Interviewer: The target is Cupin 2 conserved barrel domain-containing protein: MKNYDLNEKIIFSDEKPIKRHFLNAKGFHAALICLKSGVEIPPHPEDYSVLLTVLEGKGIFTDINGEFTLTKNQSIYMKKDEIRGIKAMENLVVLGIQDRSKN

The starting binder is: EILRLKDGDFEVIIIYPDGKIVILPATADSSKSSQKVTFNGKEYNGYFDRDSFWLVPADAPDDTDDEIDFEDAEIWIEEVDGKQRLIVITLN

Here is the predicted structure of the unmutated complex.
């Protein structure tokens, strides 16, 4: 049985987001996404759906419907082909679960 | 705006901070969630988005520790003479 301590995977860069994949199952991939305060991922589309859950901090999450300020234990679902963006208001740690099911 | 590969053979061009360049043969198949990528003579399932490129051994179990992750990357697609290339500029 394999388990993960995500606290050990938290790394921030002064200039860019750090995304670290830690589980790559056939139906989904899981990554930890760390953004230092003020760092952002500009709104852009991707070829996968993703569930984003804030583990620490606070950030502005952008999708087709607008901007949403999220903090610990709040989630947002970003659909395949739709824009998604993240801007860290504080040092931000996000769990990302990417759909890989081909549906 | 979405990074999409046309089906067929392509190359992954990895550029390291010291200027080292590694070229990986690969095949895109839009019916699958991954690309076939050959690295050091082994087959991997390759995945990418705007800032990440990662390889999972084609025969690995779901909980493998053998993935290769190119963190903190700049990624785009070029087409030269009808041939696609996935450019991966890594900081590591």
């Amino acid at each position: 049985m394999k388990n993960y301590d995500l606290n050990e995977k938290i790394i921030f860069s002064d200039e860019k987001p750090i995304k670290r994949h830690f589980l790559n199952a056939k139906g989904f991939h899981a990554a930890l996404i760390c953004l230092k305060s003020g760092v952002e991922i500009p709104p852009h589309p991707e070829d996968y759906s993703v569930l984003l859950t804030v583990l620490e901090g606070k950030g502005i999450f952008t999708d087709i419907n607008g901007e949403f300020t999220l903090t610990k234990n709040q989630s947002i679902y970003m659909k395949k082909d739709e824009i998604r963006g993240i801007k860290a208001m504080e040092n931000l740690v996000v769990l990302g679960i990417q759909d890989r099911s081909k549906n | 705006e979405i990074l999409r590969l046309k089906d067929g053979d392509f190359e992954v061009i990895i550029i390291y901070p010291d200027g080292k360049i590694v070229i990986l043969p690969a095949t895109a198949d839009s019916s699958k969630s991954s690309q076939k990528v050959t690295f050091n003579g082994k087959e991997y399932n390759g995945y990418f988005d705007r800032d990440s490129f990662w390889l999972v051994p084609a025969d690995a179990p779901d909980d493998t520790d053998d993935e290769i992750d190119f963190e903190d990357a700049e990624i785009w697609i070029e087409e030269v003479d009808g041939k696609q290339r996935l450019i991966v500029i890594t900081l590591n």

All structures and outcomes here are computed predictions, untested by experiment.

What does W54F do to the binder?

Designer: It is expected to hurt, so the start remains the current lead. The binder's W54 rests against target H21, H29 and Q98 and hydrogen-bonds to N24 and H29. The variant cannot be placed reliably, but phenylalanine's smaller ring and missing hydrogen-bond donor may be responsible.

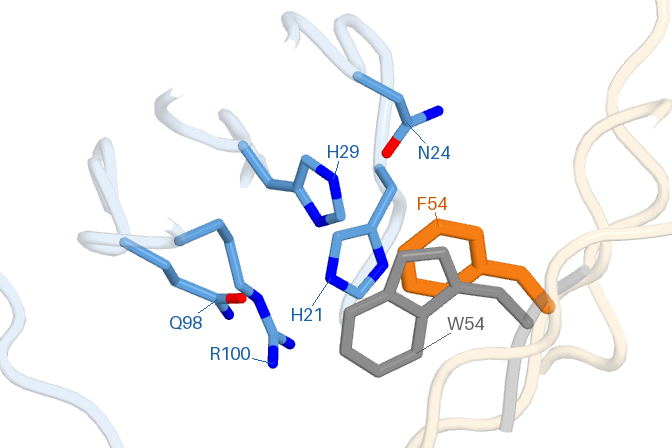
W54F is shown with target H21, N24, H29 and Q98, with the old side chain gray, the new one orange and target residues blue. The close-ups each come from a single predicted structure, whose polar contacts are dashed; the text counts only contacts that most of the models share.

Interviewer: What about D49L+E67H?

Designer: That pair is expected to hurt badly. The binder's D49 forms a salt bridge with target K19 and a hydrogen bond to Y48, neither possible for leucine, while its E67 only grazes the target. The binding geometry becomes uncertain, and neither substitution can be blamed individually.

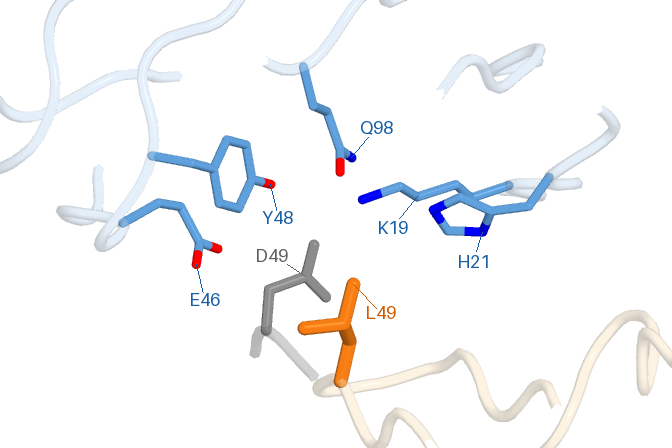
D49L is shown with target K19, E46 and Y48.

Interviewer: And D62E?

Designer: No real change is predicted, so it is dropped. The longer loop residue still touches target A25 and reaches the K26 backbone, while the binder's Y47 loses contact with target R100.

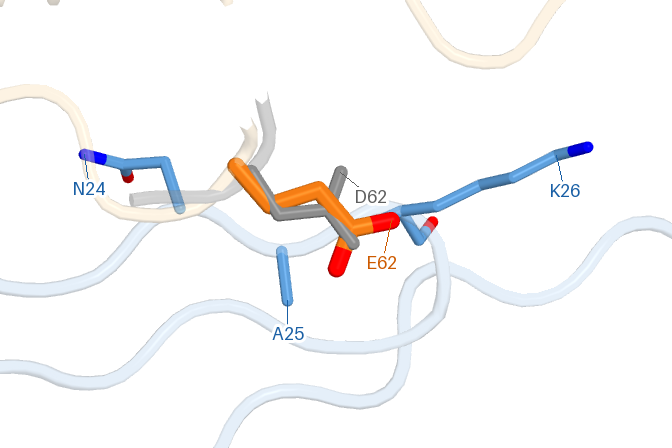
D62E is shown with target N24, A25 and K26.

Interviewer: How does D49N fare?

Designer: It is expected to hurt greatly. Asparagine keeps this strand residue's size but cannot form the salt bridge with target K19. That may contribute, though there is no dependable model of the complex to check.

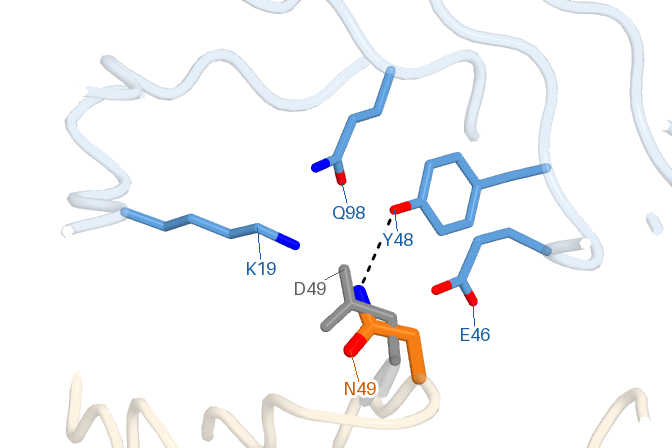
D49N is shown with target K19, E46, Y48 and Q98.

Interviewer: What happens with E67I?

Designer: This is expected to help, and it becomes the current lead. Where glutamate hardly engaged, isoleucine settles against target H21, F22 and L23, suggesting that this loop position suits a hydrophobic side chain. The binder's T64 also gains a backbone hydrogen bond with target N24, although its W54 loses some contacts.

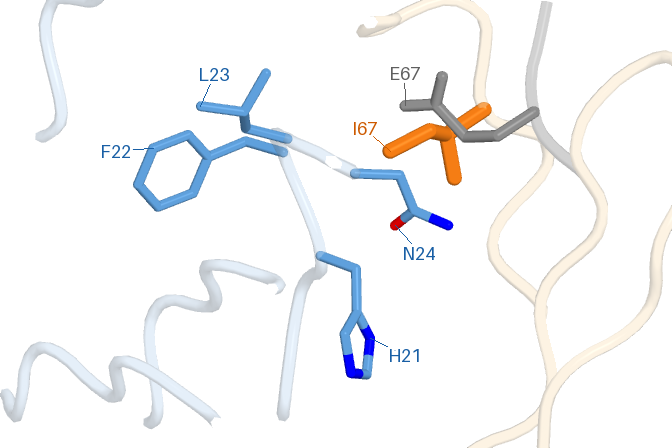
E67I is shown with target H21, F22, L23 and N24.

Interviewer: And D51P+D69N?

Designer: Together they are expected to help, and both carry forward. The binder's P51 trades a salt bridge with target K19 for packing against P17 and K19. Its N69, on a strand, keeps the hydrogen bond to the target's H21 backbone and adds contact with R20. Either could supply the gain.

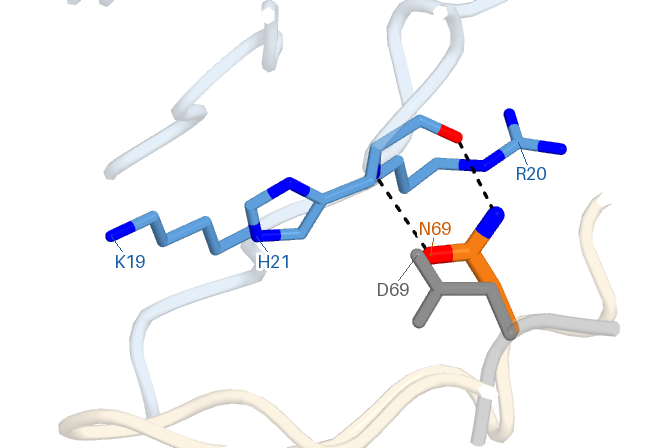
D69N is shown with target K19, R20 and H21.

Interviewer: What does I67V+L91I do?

Designer: It is expected to hurt severely. Valine shortens the side chain lying against target H21, F22 and L23, while isoleucine reshapes the one against target I18. Poorer packing is plausible, but no trustworthy arrangement emerges to show where.

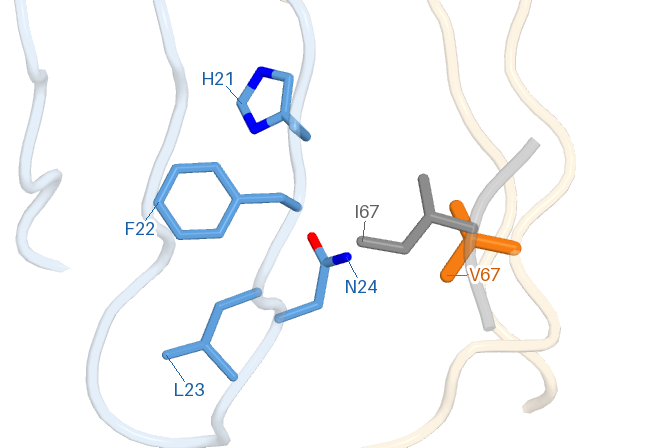
I67V is shown with target H21, F22 and L23.

Interviewer: How about S33E+D49S?

Designer: The prediction is about level, so the current lead stays. The binder's S49 hydrogen-bonds to target K19, Y48 and Q98, while its E33 only brushes target R100. Serine's hydrogen bonds may replace the salt bridge, so charge at position 49 appears dispensable, at least in this pairing.

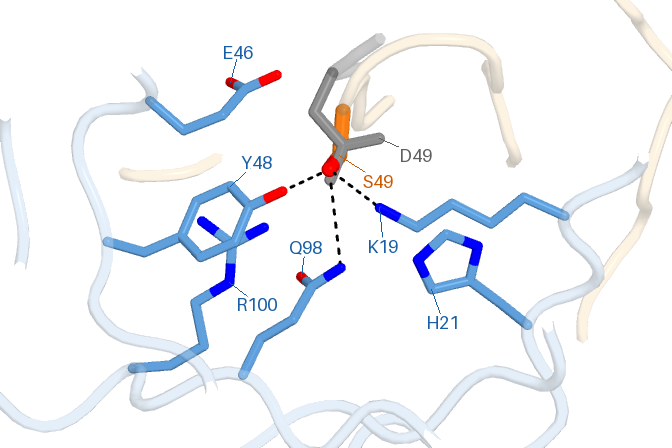
D49S is shown with target K19, Y48 and Q98.

Interviewer: And the round with N69D+E71Y?

Designer: That is expected to hurt substantially. The binder's Y71 lies against target I11, I18 and R20 but gives up the R20 salt bridge. Its D69 also loses packing against that arginine, and its R50 lets go of target H44 and E46. The new aromatic contacts apparently cannot compensate.

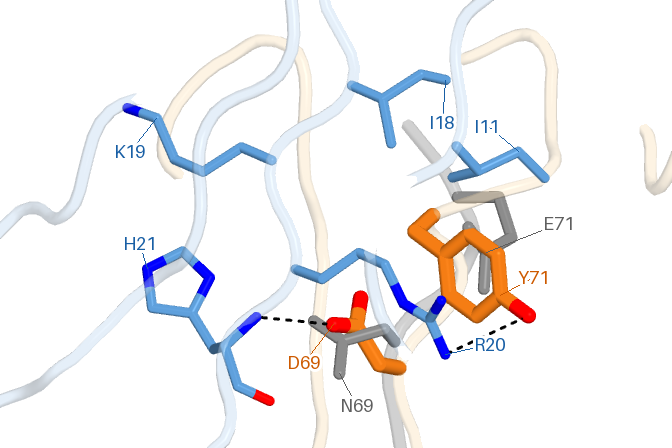
N69D+E71Y is shown with target I11, I18, R20 and H21.

Interviewer: What about W54S?

Designer: It is expected to hurt. Serine scarcely reaches target H21 and loses the hydrogen bond to N24. Since phenylalanine also falls short, this strand position probably benefits from tryptophan's combination of bulk and a hydrogen-bond donor.

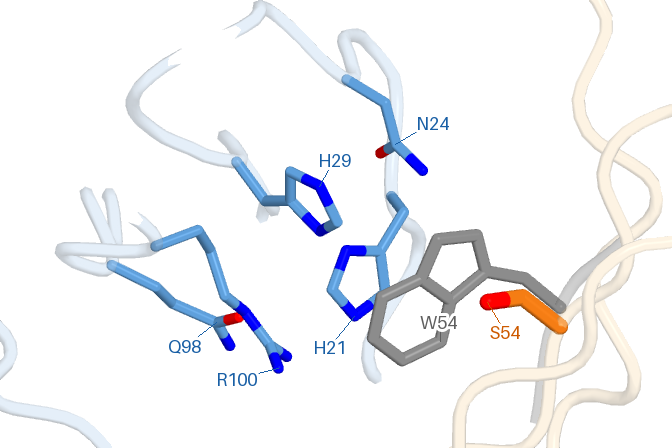
W54S is shown with target H21, N24 and H29.

Interviewer: How does Y47M+R50K come out?

Designer: The combination is expected to hurt. The binder's Y47 leans on target H29, and its R50 contacts target H44, with a backbone hydrogen bond to E46. Both replacements make only glancing contact, perhaps because they lack flat groups to lay against histidine.

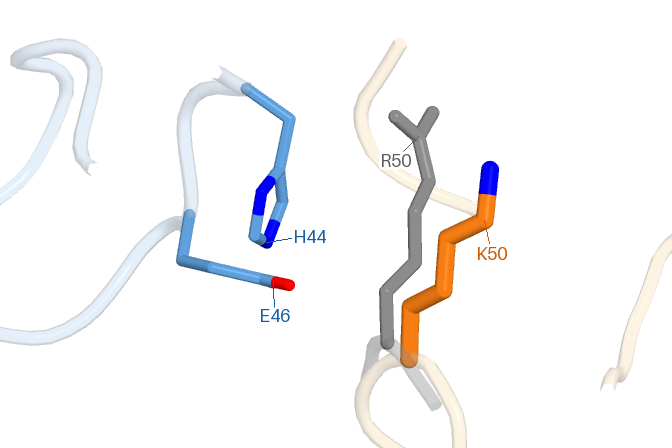
R50K is shown with target H44 and E46.

Interviewer: And P51Y+L91V?

Designer: These are expected to help greatly, and both enter the current lead. The binder's Y51 spans target P17, I41 and H44, while its V91 keeps target I18 and adds S13 and K16. Broader packing by both loops probably explains the gain, though their shares cannot be separated.

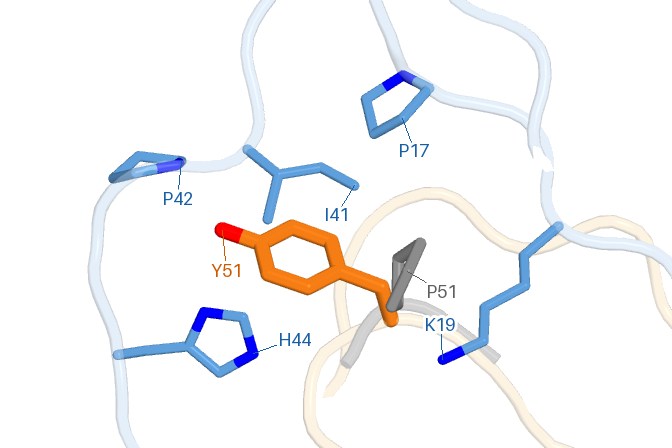
P51Y is shown with target P17, I41 and H44.

Interviewer: What does S52Q do?

Designer: It is expected to hurt badly. Glutamine preserves serine's contact with target K19 and hydrogen bond to H21, so local contacts do not explain it. Extra bulk on this strand may shift the binder, whose Y51 loses target P17 and whose T64 loses its bond to target N24.

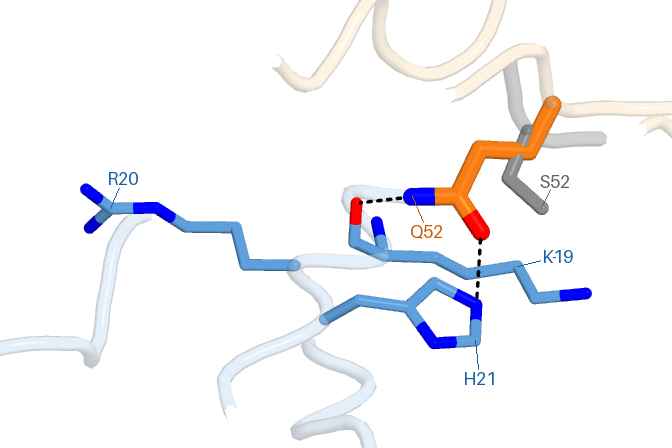
S52Q is shown with target K19, R20 and H21.

Interviewer: What about D62K+E71R?

Designer: Reversing both charges is expected to hurt heavily. In the current lead these loop residues only skim the target, near its K26 and R20 respectively. Repulsion between positive charges is a reasonable guess, but the variant has no reliable placement.

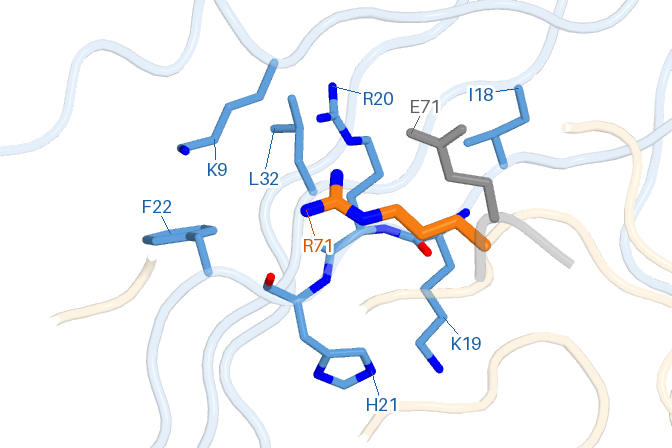
E71R, laid onto the earlier design's pose, is shown with target I18, K19 and R20.

Interviewer: And I2W+D65I?

Designer: They are expected to hurt a great deal. Tryptophan loses the close fit of the binder's I2 against target P45, E46 and D47. The binder's I65 touches target Y4 and L23 but sacrifices a salt bridge to K2 and a hydrogen bond to Y4. Either loss could matter.

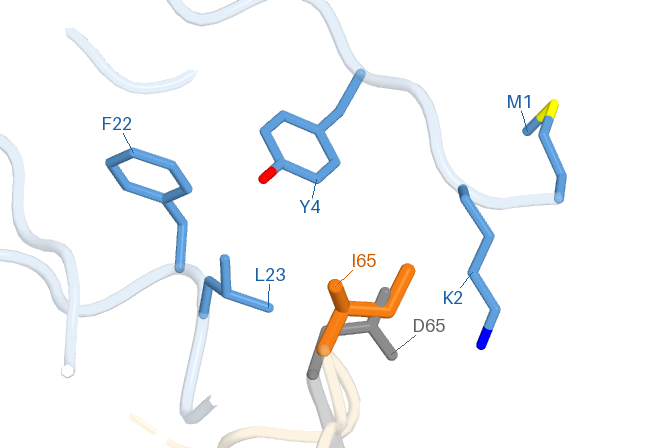
D65I is shown with target K2, Y4 and L23.

Interviewer: How does N69L fare?

Designer: This substitution is expected to hurt sharply. Leucine loses the hydrogen bond to the target's H21 backbone and the packing against R20. An exposed strand backbone offers polar groups, so it likely needs a polar partner here.

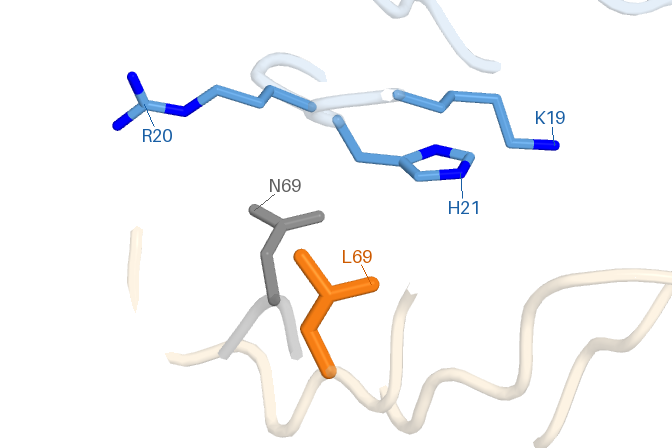
N69L is shown with target K19, R20 and H21.

Interviewer: What happens with Y47S+V91Y?

Designer: The pair is expected to hurt severely. The binder's S47 hardly reaches target H29, and its Y91 retains target K16 but loses S13 and I18. One may be too small, the other too bulky, but neither is tested alone.

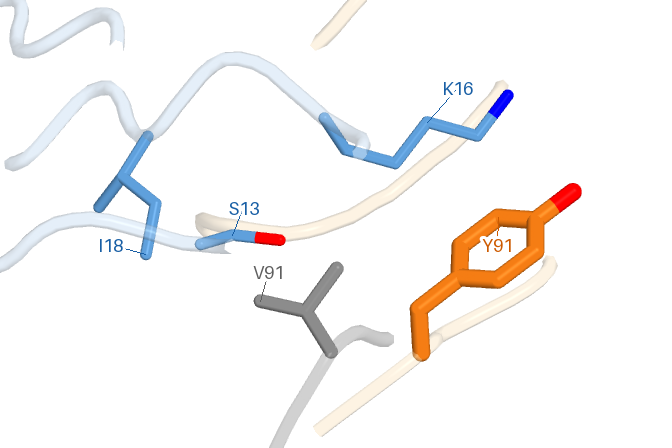
V91Y is shown with target S13, K16 and I18.

Interviewer: And D72L?

Designer: It is expected to help, and it is kept. Both side chains make only faint contact from this loop, so direct packing does not explain the gain. The effect may be indirect, since the binder's neighboring E71 now rests against target I18 and R20.

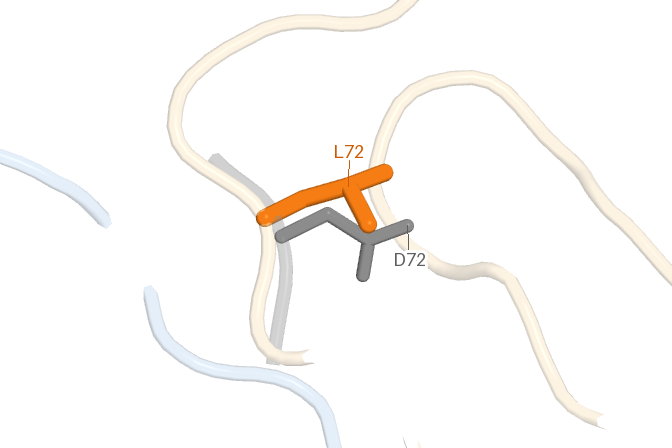
D72L is shown with no target residue close enough to be drawn.

Interviewer: Which design ranks best overall?

Designer: The one carrying D51Y+E67I+D69N+D72L+L91V, whose interface is confidently predicted and ranks far above the start: EILRLKDGDFEVIIIYPDGKIVILPATADSSKSSQKVTFNGKEYNGYFDRYSFWLVPADAPDDTDDIINFELAEIWIEEVDGKQRLIVITVN

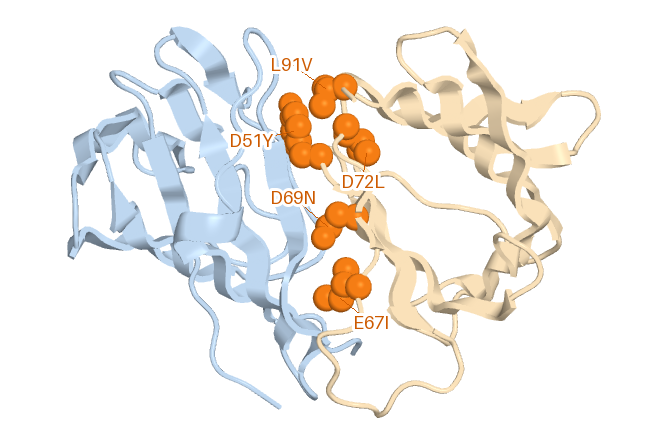
The whole final complex is shown with the target pale blue, the binder pale orange and side chains that differ from the start as orange spheres.

Interviewer: What does this target want from a binder?

Designer: The predictions favor hydrophobic packing interspersed with well-placed polar groups. For packing, they prefer isoleucine at binder position 67 against target H21, F22 and L23, tryptophan at 54 against target H21 and H29, and tyrosine at 51 across target P17, I41 and H44, paired with valine at 91. Leucine at 72 is favored for less clear reasons.

On the polar side, they favor asparagine at binder position 69 for the target's H21 backbone, a small serine at 52, and aspartate, or possibly serine, at 49 for target K19 and Y48. Paired substitutions also suggest keeping the binder's I2, Y47, R50, D65 and E71.

They argue against shrinking binder position 54, lengthening 52, putting leucine at 69 or asparagine at 49, and adding positive charges near target R20 and K26 together.